The target is a bacterial phage-associated protein of the BcepMu gp16 family.

Target sequence: MIRTSEDVKNEFKRKGISISQWAVANGFQPNLVYDILAARRNPTRGQTHKIAVKLGLKRGEIVDDREIATAINA

Starting nanobody, numbered sequentially along the chain: QVQLQESGGGLVQAGGSLRLSCAASGTIYSIIYMGWYRQAPGKERELVAGIDDDGTTHYADSVKGRFTISRDNAKNTVYLQMNSLKPEDTAVYYCAVYGEDSRGSGRLYSYWGQGTQVTVSS

Here is the predicted structure of the unmutated complex.
Amino acid sequence: MIRTSEDVKNEFKRKGISISQWAVANGFQPNLVYDILAARRNPTRGQTHKIAVKLGLKRGEIVDDREIATAINA
Amino acid sequence: QVQLQESGGGLVQAGGSLRLSCAASGTIYSIIYMGWYRQAPGKERELVAGIDDDGTTHYADSVKGRFTISRDNAKNTVYLQMNSLKPEDTAVYYCAVYGEDSRGSGRLYSYWGQGTQVTVSS
């Protein structure tokens, strides 16, 4: 089930987790996480896609960068 | 309208120090995150250091132990103390500020400075 940016912000508050520290721990740039939560960036692919999926804002799969070449079945 | 005033950049010899400041003024939102980013020629903009509204900090590995971020919430100002500077630190440094509209909308707003040049000579 897709959640809202407010749902995500409330979870960070409920768990006492800094948004910026979460971003860094996952290898994401903090500005991209904030931009996605502010709806200033449409997360279509790459890091922004991974952020949005991991936060439950978007349905999708996360593919490790090392596996991109084999991720699409021909 | 929010304006960001960056200062403290310049030319310094390797091993030297600089202190960057970024003050936010104008229509005041509740500021939740302030950070410094840098971009060297031919490279992507990268995180240097950030600080949230509870004082929690984080740093890029390349600057840990040499740079210290701090903020003065009363002045809406973020500082970056840069010690033991290396030629690799040469870049344009950008201040970023993220705030929340306190008038009930809860919308997030972002502002970026124009950048300040830091040049470290060997």

Nothing here has been tested at the bench: all structures and all effects on binding are a model's predictions.

Round 1 is p.Tyr33Leu + p.Tyr98Arg, and with these mutations the binder is predicted to bind the target less avidly. An aromatic ring in the binder's CDR1 gives way to a branched aliphatic side chain, and one in CDR3 to a positive charge. Neither the variant nor its parent, the starting nanobody, docks in a reliable position, so contacts cannot explain the drop. The parent stays.

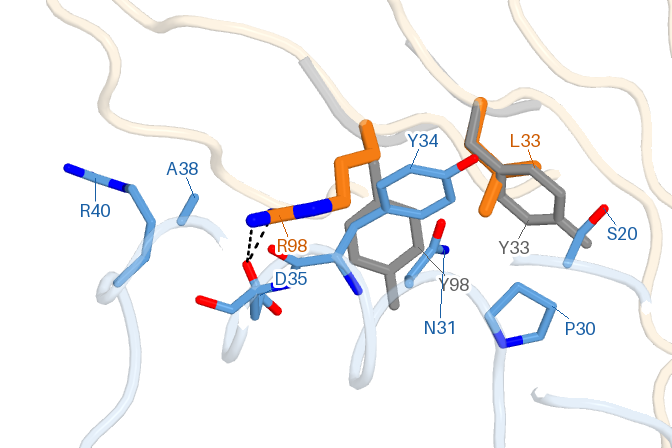
The mutations p.Tyr33Leu + p.Tyr98Arg near target Asn31, Tyr34 and Asp35, with old side chains gray, new ones orange and target residues blue. Here and below, any dashes link polar atoms that lie close in one sampled model; some don't hold up in repeat predictions, and the text doesn't count them.

In round 2, as a result of p.Tyr98Leu + p.Tyr109Trp, predicted affinity toward the target is lost. Both mutations lie in CDR3, where they trade one ring for a smaller hydrophobic group and enlarge another. The placement on the target remains uncertain, and the pair is dropped.

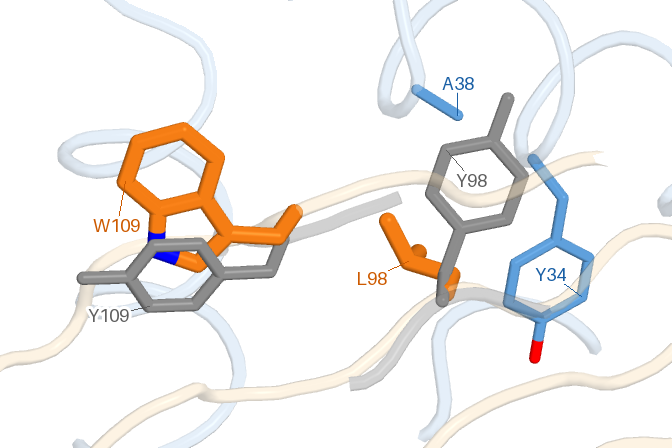
A close-up of p.Tyr98Leu + p.Tyr109Trp with target Tyr34 and Ala38.

Round 3 evaluates p.Tyr33Asn for its effect on binding, and the predicted call is unfavorable. Asparagine can still form hydrogen bonds but lacks tyrosine's broad, flat surface. There is no dependable structure to consult, but this mutation stands alone, which suggests that the larger residue contributes something in CDR1.

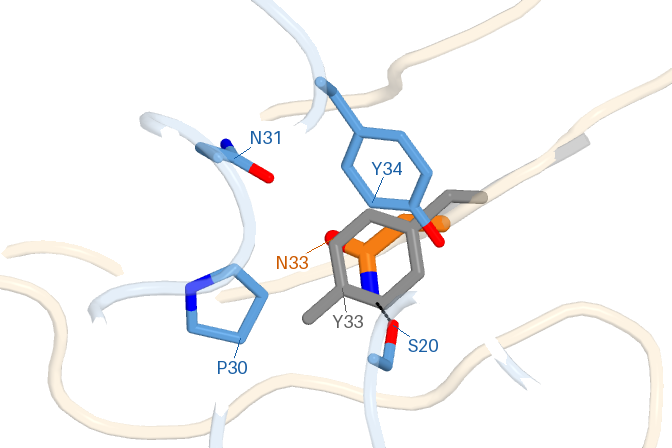
The p.Tyr33Asn site with target Ser20, Pro30, Asn31 and Tyr34.

In round 4, p.His58Tyr + p.Tyr98Arg leaves the binder's modelled hold on the target looser than the parent's. This time the arginine in CDR3 comes with a larger ring in CDR2. The binding mode is still unresolved, so the cost cannot be divided between them, and neither is kept.

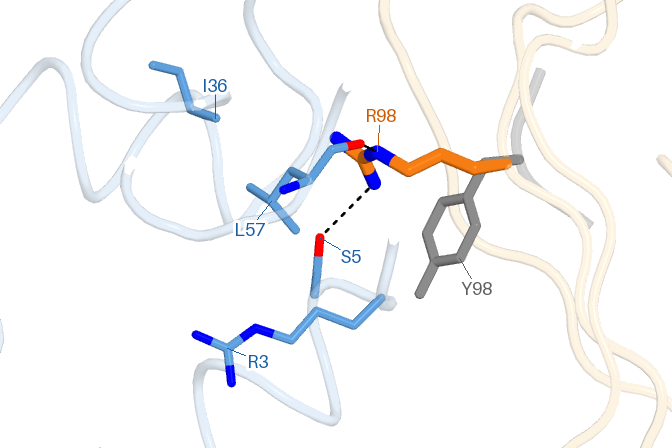
A view of p.Tyr98Arg with target Arg3, Ser5, Ile36 and Leu57.

With round 5's p.Tyr98Lys + p.Tyr109Trp, the binder is expected to bind less avidly. Lysine, like arginine, puts a flexible, positively charged chain where CDR3 had a rigid ring. No trustworthy interface emerges to explain the result, and the parent is unchanged.

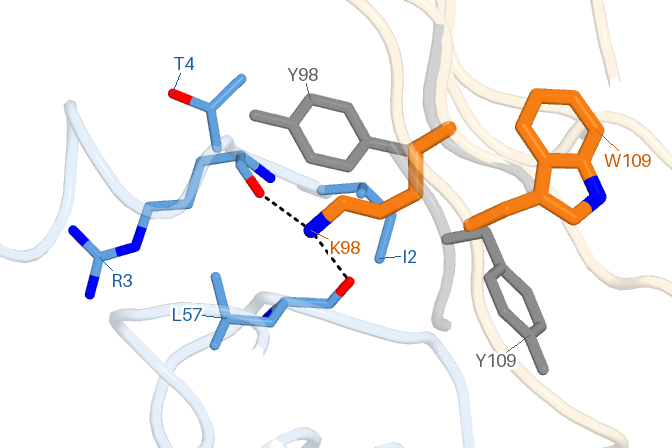
The pair p.Tyr98Lys + p.Tyr109Trp with target Ile2, Arg3, Thr4 and Leu57.

Round 6 brings p.Tyr33Leu + p.Tyr109Asp, and computed affinity falls as a result. The binder gives up a tyrosine in both CDR1 and CDR3, gaining a negative charge in the latter. Its position on the target is still in doubt, and the pair is discarded.

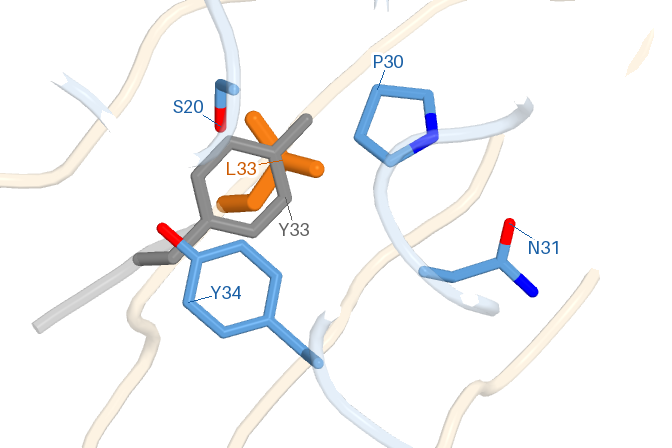
A close-up of p.Tyr33Leu with target Ser20, Pro30, Asn31 and Tyr34.

For round 7, p.Asp52Ser + p.Tyr98Ile is evaluated, and the prediction for binding is unfavorable. Serine removes a negative charge from CDR2, while isoleucine makes position 98 purely aliphatic. With no settled complex, either could be responsible, and both are set aside.

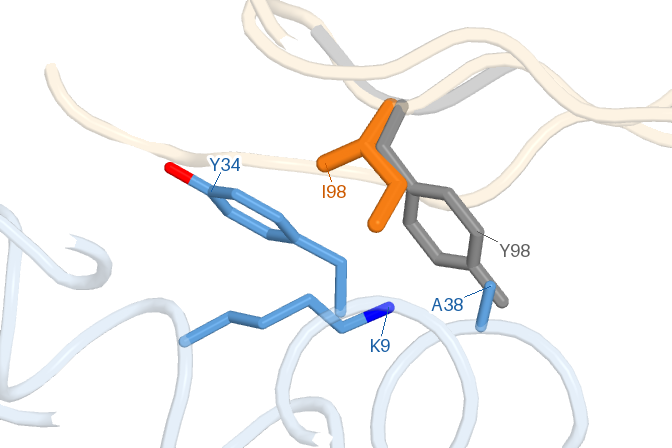
The p.Tyr98Ile site with target Lys9, Tyr34 and Ala38.

In round 8, p.Asp52Tyr leaves the predicted hold looser than the parent's. A short, acidic CDR2 side chain becomes a bulky, neutral one. Losing the charge or adding the bulk might be the trouble, but the docking is too uncertain to tell. Asp52 stays in the binder.

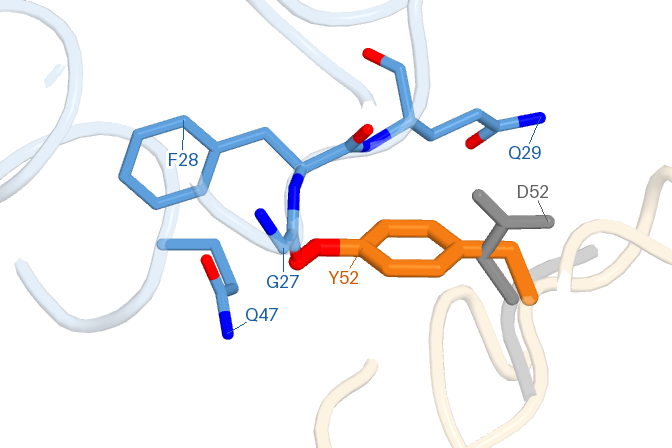
A view of p.Asp52Tyr with target Gly27, Phe28, Gln29 and Gln47.

Round 9 is p.Tyr98Leu alone, and with it the binder is predicted to bind less avidly. There are still no reliable contacts, but the cost now belongs to one mutation. Together with the earlier arginine, lysine and isoleucine variants, it suggests that neither positive charge nor plain hydrophobicity can stand in for the binder's Tyr98.

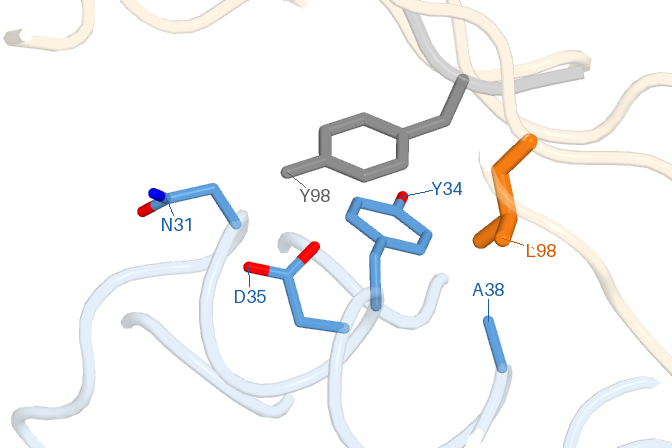
The mutation p.Tyr98Leu with target Asn31, Tyr34, Asp35 and Ala38.

In round 10, as a result of p.Ile32Asp, predicted affinity is gained. Where the parent has no well-defined binding mode, the variant has one, and its new CDR1 aspartate forms a salt bridge with Lys9 on a target helix. Isoleucine has no way to pair with a lysine's charge, whereas a carboxylate does, and that pairing plausibly helps fix the nanobody in one orientation. This design becomes the parent.

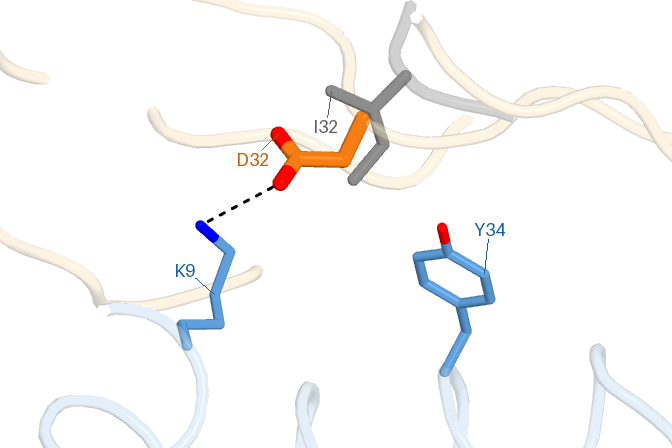
A close-up of p.Ile32Asp with target Lys9 and Tyr34.

Round 11 evaluates p.Ser110Ala, and the computed call is neutral. In the parent, this CDR3 serine only grazes the target's Ala38 and Arg40. Alanine settles against Arg40, a loop residue, but a lone methyl group may offer too little surface to make a difference. The parent keeps its serine.

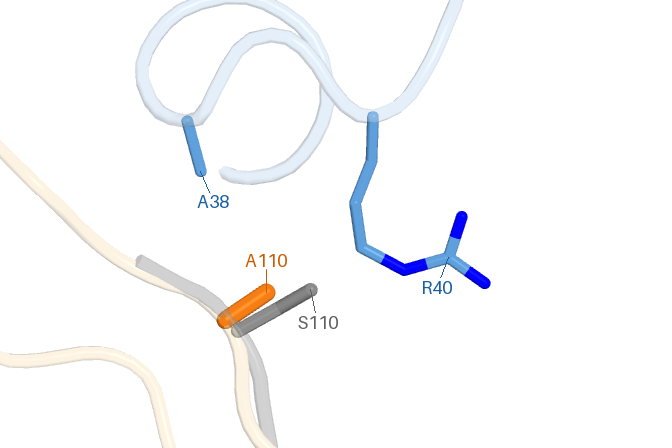
The p.Ser110Ala site with target Ala38 and Arg40.

In round 12, p.Thr56Ile + p.Arg103Pro leaves the modelled hold tighter than the parent's. In CDR2, Thr56 rests against the target's Ser20 and hydrogen-bonds to Gln21. Isoleucine gives up that bond and lies against Gln21 instead, a reminder that even a polar residue has carbon atoms to pack against.

Position 103 in CDR3 has no lasting contact with the target as either arginine or proline. Proline could help indirectly by stiffening the loop, as could removing a positive charge from a binder that faces lysines and an arginine. The two mutations cannot be credited separately, and both are carried forward.

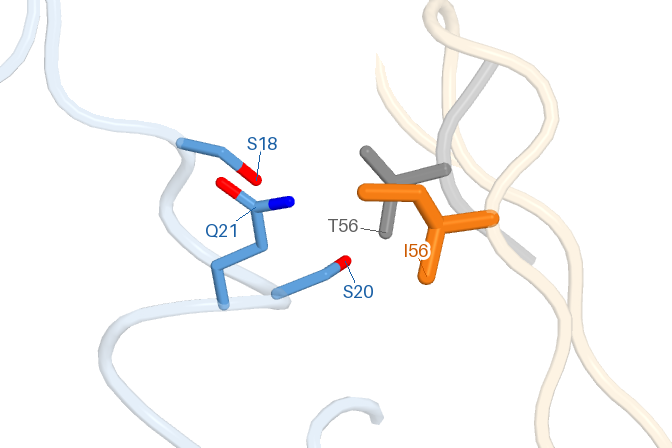
A view of p.Thr56Ile with target Ser18, Ser20 and Gln21.

With p.Ile56Ser in round 13, the binder is predicted to bind far less avidly. Serine swaps the packing against target Gln21 for a hydrogen bond, and the whole binder shifts. Its Tyr33 moves from the target's Asn31 to Ser20, its Tyr37 takes over from its Leu47 against Asn31, and its His58 meets target Val24. The salt bridge from binder Asp32 to target Lys9 breaks.

Threonine and serine can both hydrogen-bond to Gln21, so that bond is evidently not enough. The likelier reading is that the branched carbon bulk of threonine and isoleucine helps seat CDR2. Ile56 stays.

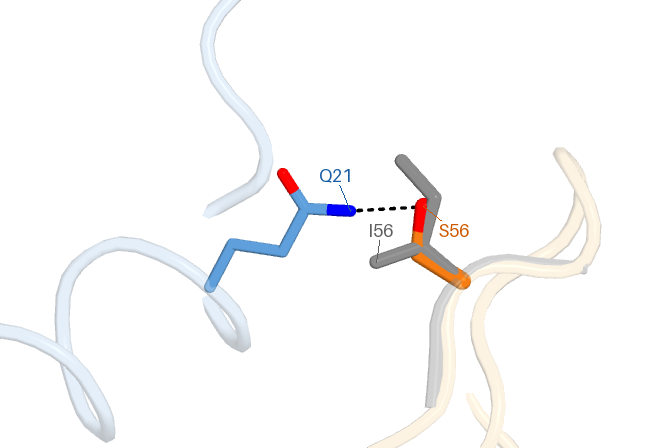
The mutation p.Ile56Ser with target Gln21.

Round 14 brings p.Asp52Pro + p.Ser105Trp, and as a result a great deal of predicted affinity is lost. In the parent, Asp52 hydrogen-bonds to the target's Ser18 and Ser20 and nestles against Ser20, while Ser105 in CDR3 merely brushes target Glu6 and Asn10. The variant no longer docks convincingly. Proline's side chain cannot accept those hydrogen bonds, and tryptophan may be too large for its spot, so either could be at fault. Both are rejected.

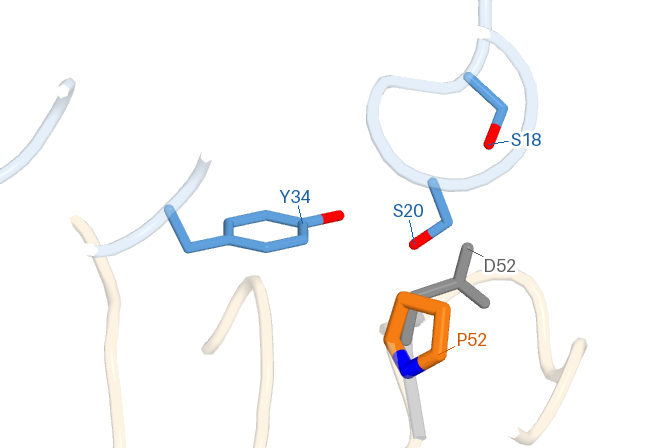
A close-up of p.Asp52Pro with target Ser18, Ser20 and Tyr34.

Round 15 evaluates p.Asp52Gly + p.Glu100Pro, and the predicted call is strongly unfavorable. Glycine loses the hydrogen bonds to target Ser18 and Ser20, keeping only a faint touch on Ser20. In CDR3, proline loses Glu100's salt bridge to target Lys9 and finds no stable contact in its place. The binder's Asp54 picks up a hydrogen bond to Ser18, which apparently falls well short of compensating.

The damage cannot be apportioned, though every variant so far that replaces Asp52 has fared worse, consistent with a small carboxylate suiting the target's serine hydroxyls. The parent stands.

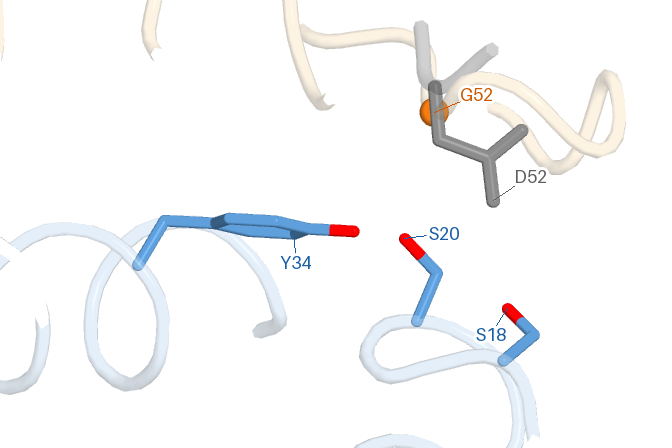
The p.Asp52Gly site with target Ser18, Ser20 and Tyr34.

In round 16, p.His58Asn + p.Ser110Leu leaves the computed hold tighter than the parent's. His58 in CDR2 leans on the target's Pro30, and asparagine preserves that contact while its amide adds a hydrogen bond to target Asn31. In CDR3, leucine turns serine's glancing contact into packing against target Arg40, whose long side chain can accommodate a nonpolar neighbor.

Alanine also reaches Arg40, with no clear benefit, so any contribution from leucine probably comes from its greater size. The gain could equally come from Asn58, and the pair enters the parent together.

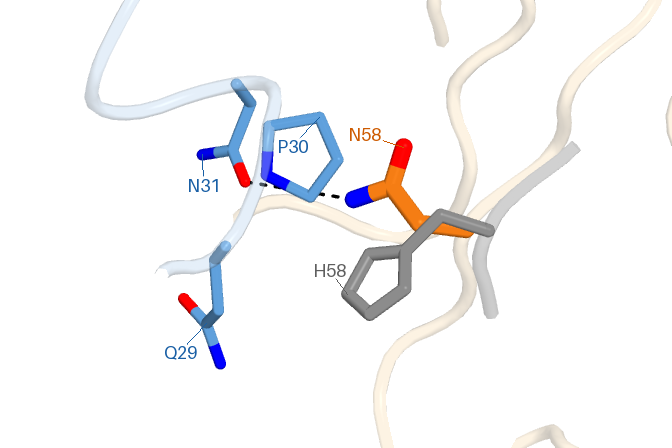
A view of p.His58Asn with target Gln29, Pro30 and Asn31.

With round 17's p.Glu100Ser + p.Leu110Ala, the binder is expected to bind less avidly. The parent's Glu100 forms salt bridges with the target's Lys9 and Lys13, while serine manages only a hydrogen bond to Lys9. Alanine still sits against target Arg40, though with a smaller side chain. Elsewhere in CDR3, Arg107 loses its salt bridge to target Glu6. Weaker charge pairing is a plausible cause, but the shrinking of position 110 may add to it. Neither mutation is kept.

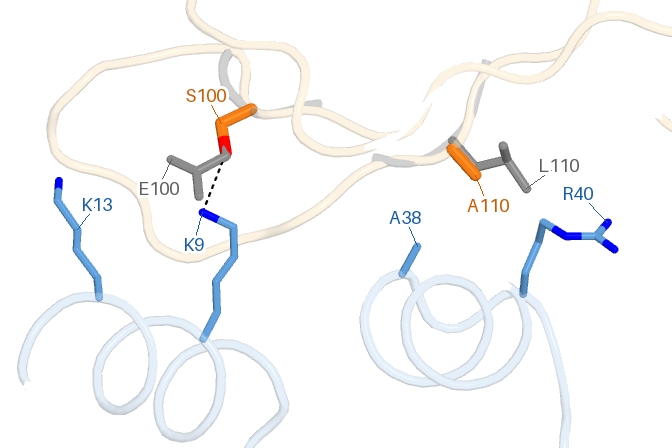
The pair p.Glu100Ser + p.Leu110Ala with target Lys9, Lys13, Ala38 and Arg40.

In round 18, as a result of p.Tyr33Ile + p.Tyr98Val, predicted affinity drops sharply. The parent's Tyr33 lies against the target's Asn31 and Tyr34. Its Tyr98 covers target Tyr34, Asp35 and Ala38 and hydrogen-bonds to Asp35. With both replaced, the binder has no credible placement.

Isoleucine and valine lack both the flat ring and the hydroxyl, which likely makes them a poor match for this partly aromatic, partly polar stretch of helix. That could also account for the setbacks in rounds 3 and 9, where each tyrosine is replaced alone. The parent keeps both.

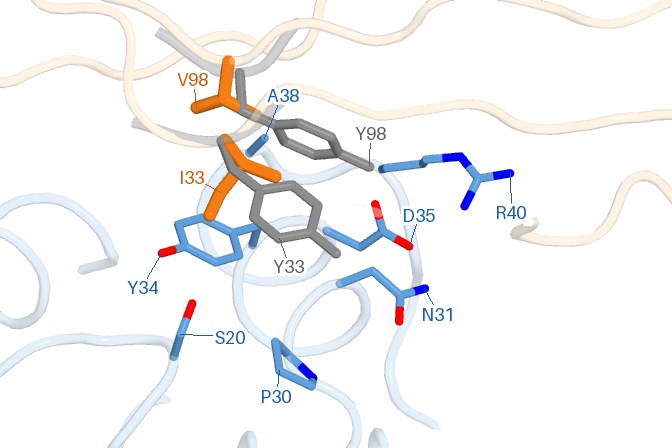
A close-up of p.Tyr33Ile + p.Tyr98Val with target Asn31, Tyr34, Asp35 and Ala38.

The best design overall is the one from round 16, carrying p.Ile32Asp + p.Thr56Ile + p.His58Asn + p.Arg103Pro + p.Ser110Leu. It is predicted to bind far better than the starting nanobody, through an interface that is modelled with confidence.

Final sequence: QVQLQESGGGLVQAGGSLRLSCAASGTIYSIDYMGWYRQAPGKERELVAGIDDDGITNYADSVKGRFTISRDNAKNTVYLQMNSLKPEDTAVYYCAVYGEDSPGSGRLYLYWGQGTQVTVSS

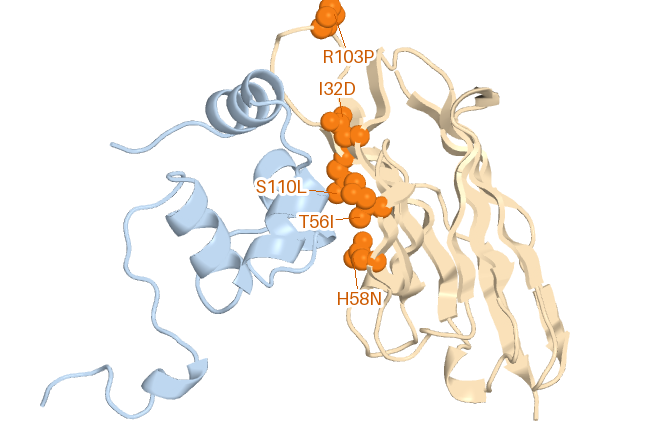
The whole final complex, with the target pale blue, the binder pale orange and the side chains that differ from the start as orange spheres.

The predictions favor a binder that answers this largely helical surface with complementary charges. Acidic side chains at binder positions 32 and 100 meet the target's Lys9, with Glu100 also reaching Lys13, and the binder's Arg107 pairs with target Glu6. The clearest single gain comes from Asp32.

On the helix running from target Pro30 to Ala38, they favor tyrosines at binder positions 33 and 98, both against target Tyr34, with the latter hydrogen-bonding to Asp35. A small amide at position 58 fits the target's Pro30 and Asn31. The binder's Leu47 rests on Asn31, and its Leu108 on Tyr34, Leu37 and Ala38, although neither has been varied. At the target's Ser20 and Gln21, the preference is for aspartate at binder position 52 and a branched hydrophobic side chain at 56. Target Arg40 takes packing from the binder's Leu110 and framework Trp112, while Pro103 comes along with no demonstrated role of its own.

What the predictions disfavor is replacing the binder's Tyr33, Tyr98 or Asp52, removing the charge at position 100 (tested only alongside other mutations), or shrinking position 56 to serine, where a new hydrogen bond does not make up for the packing it displaces.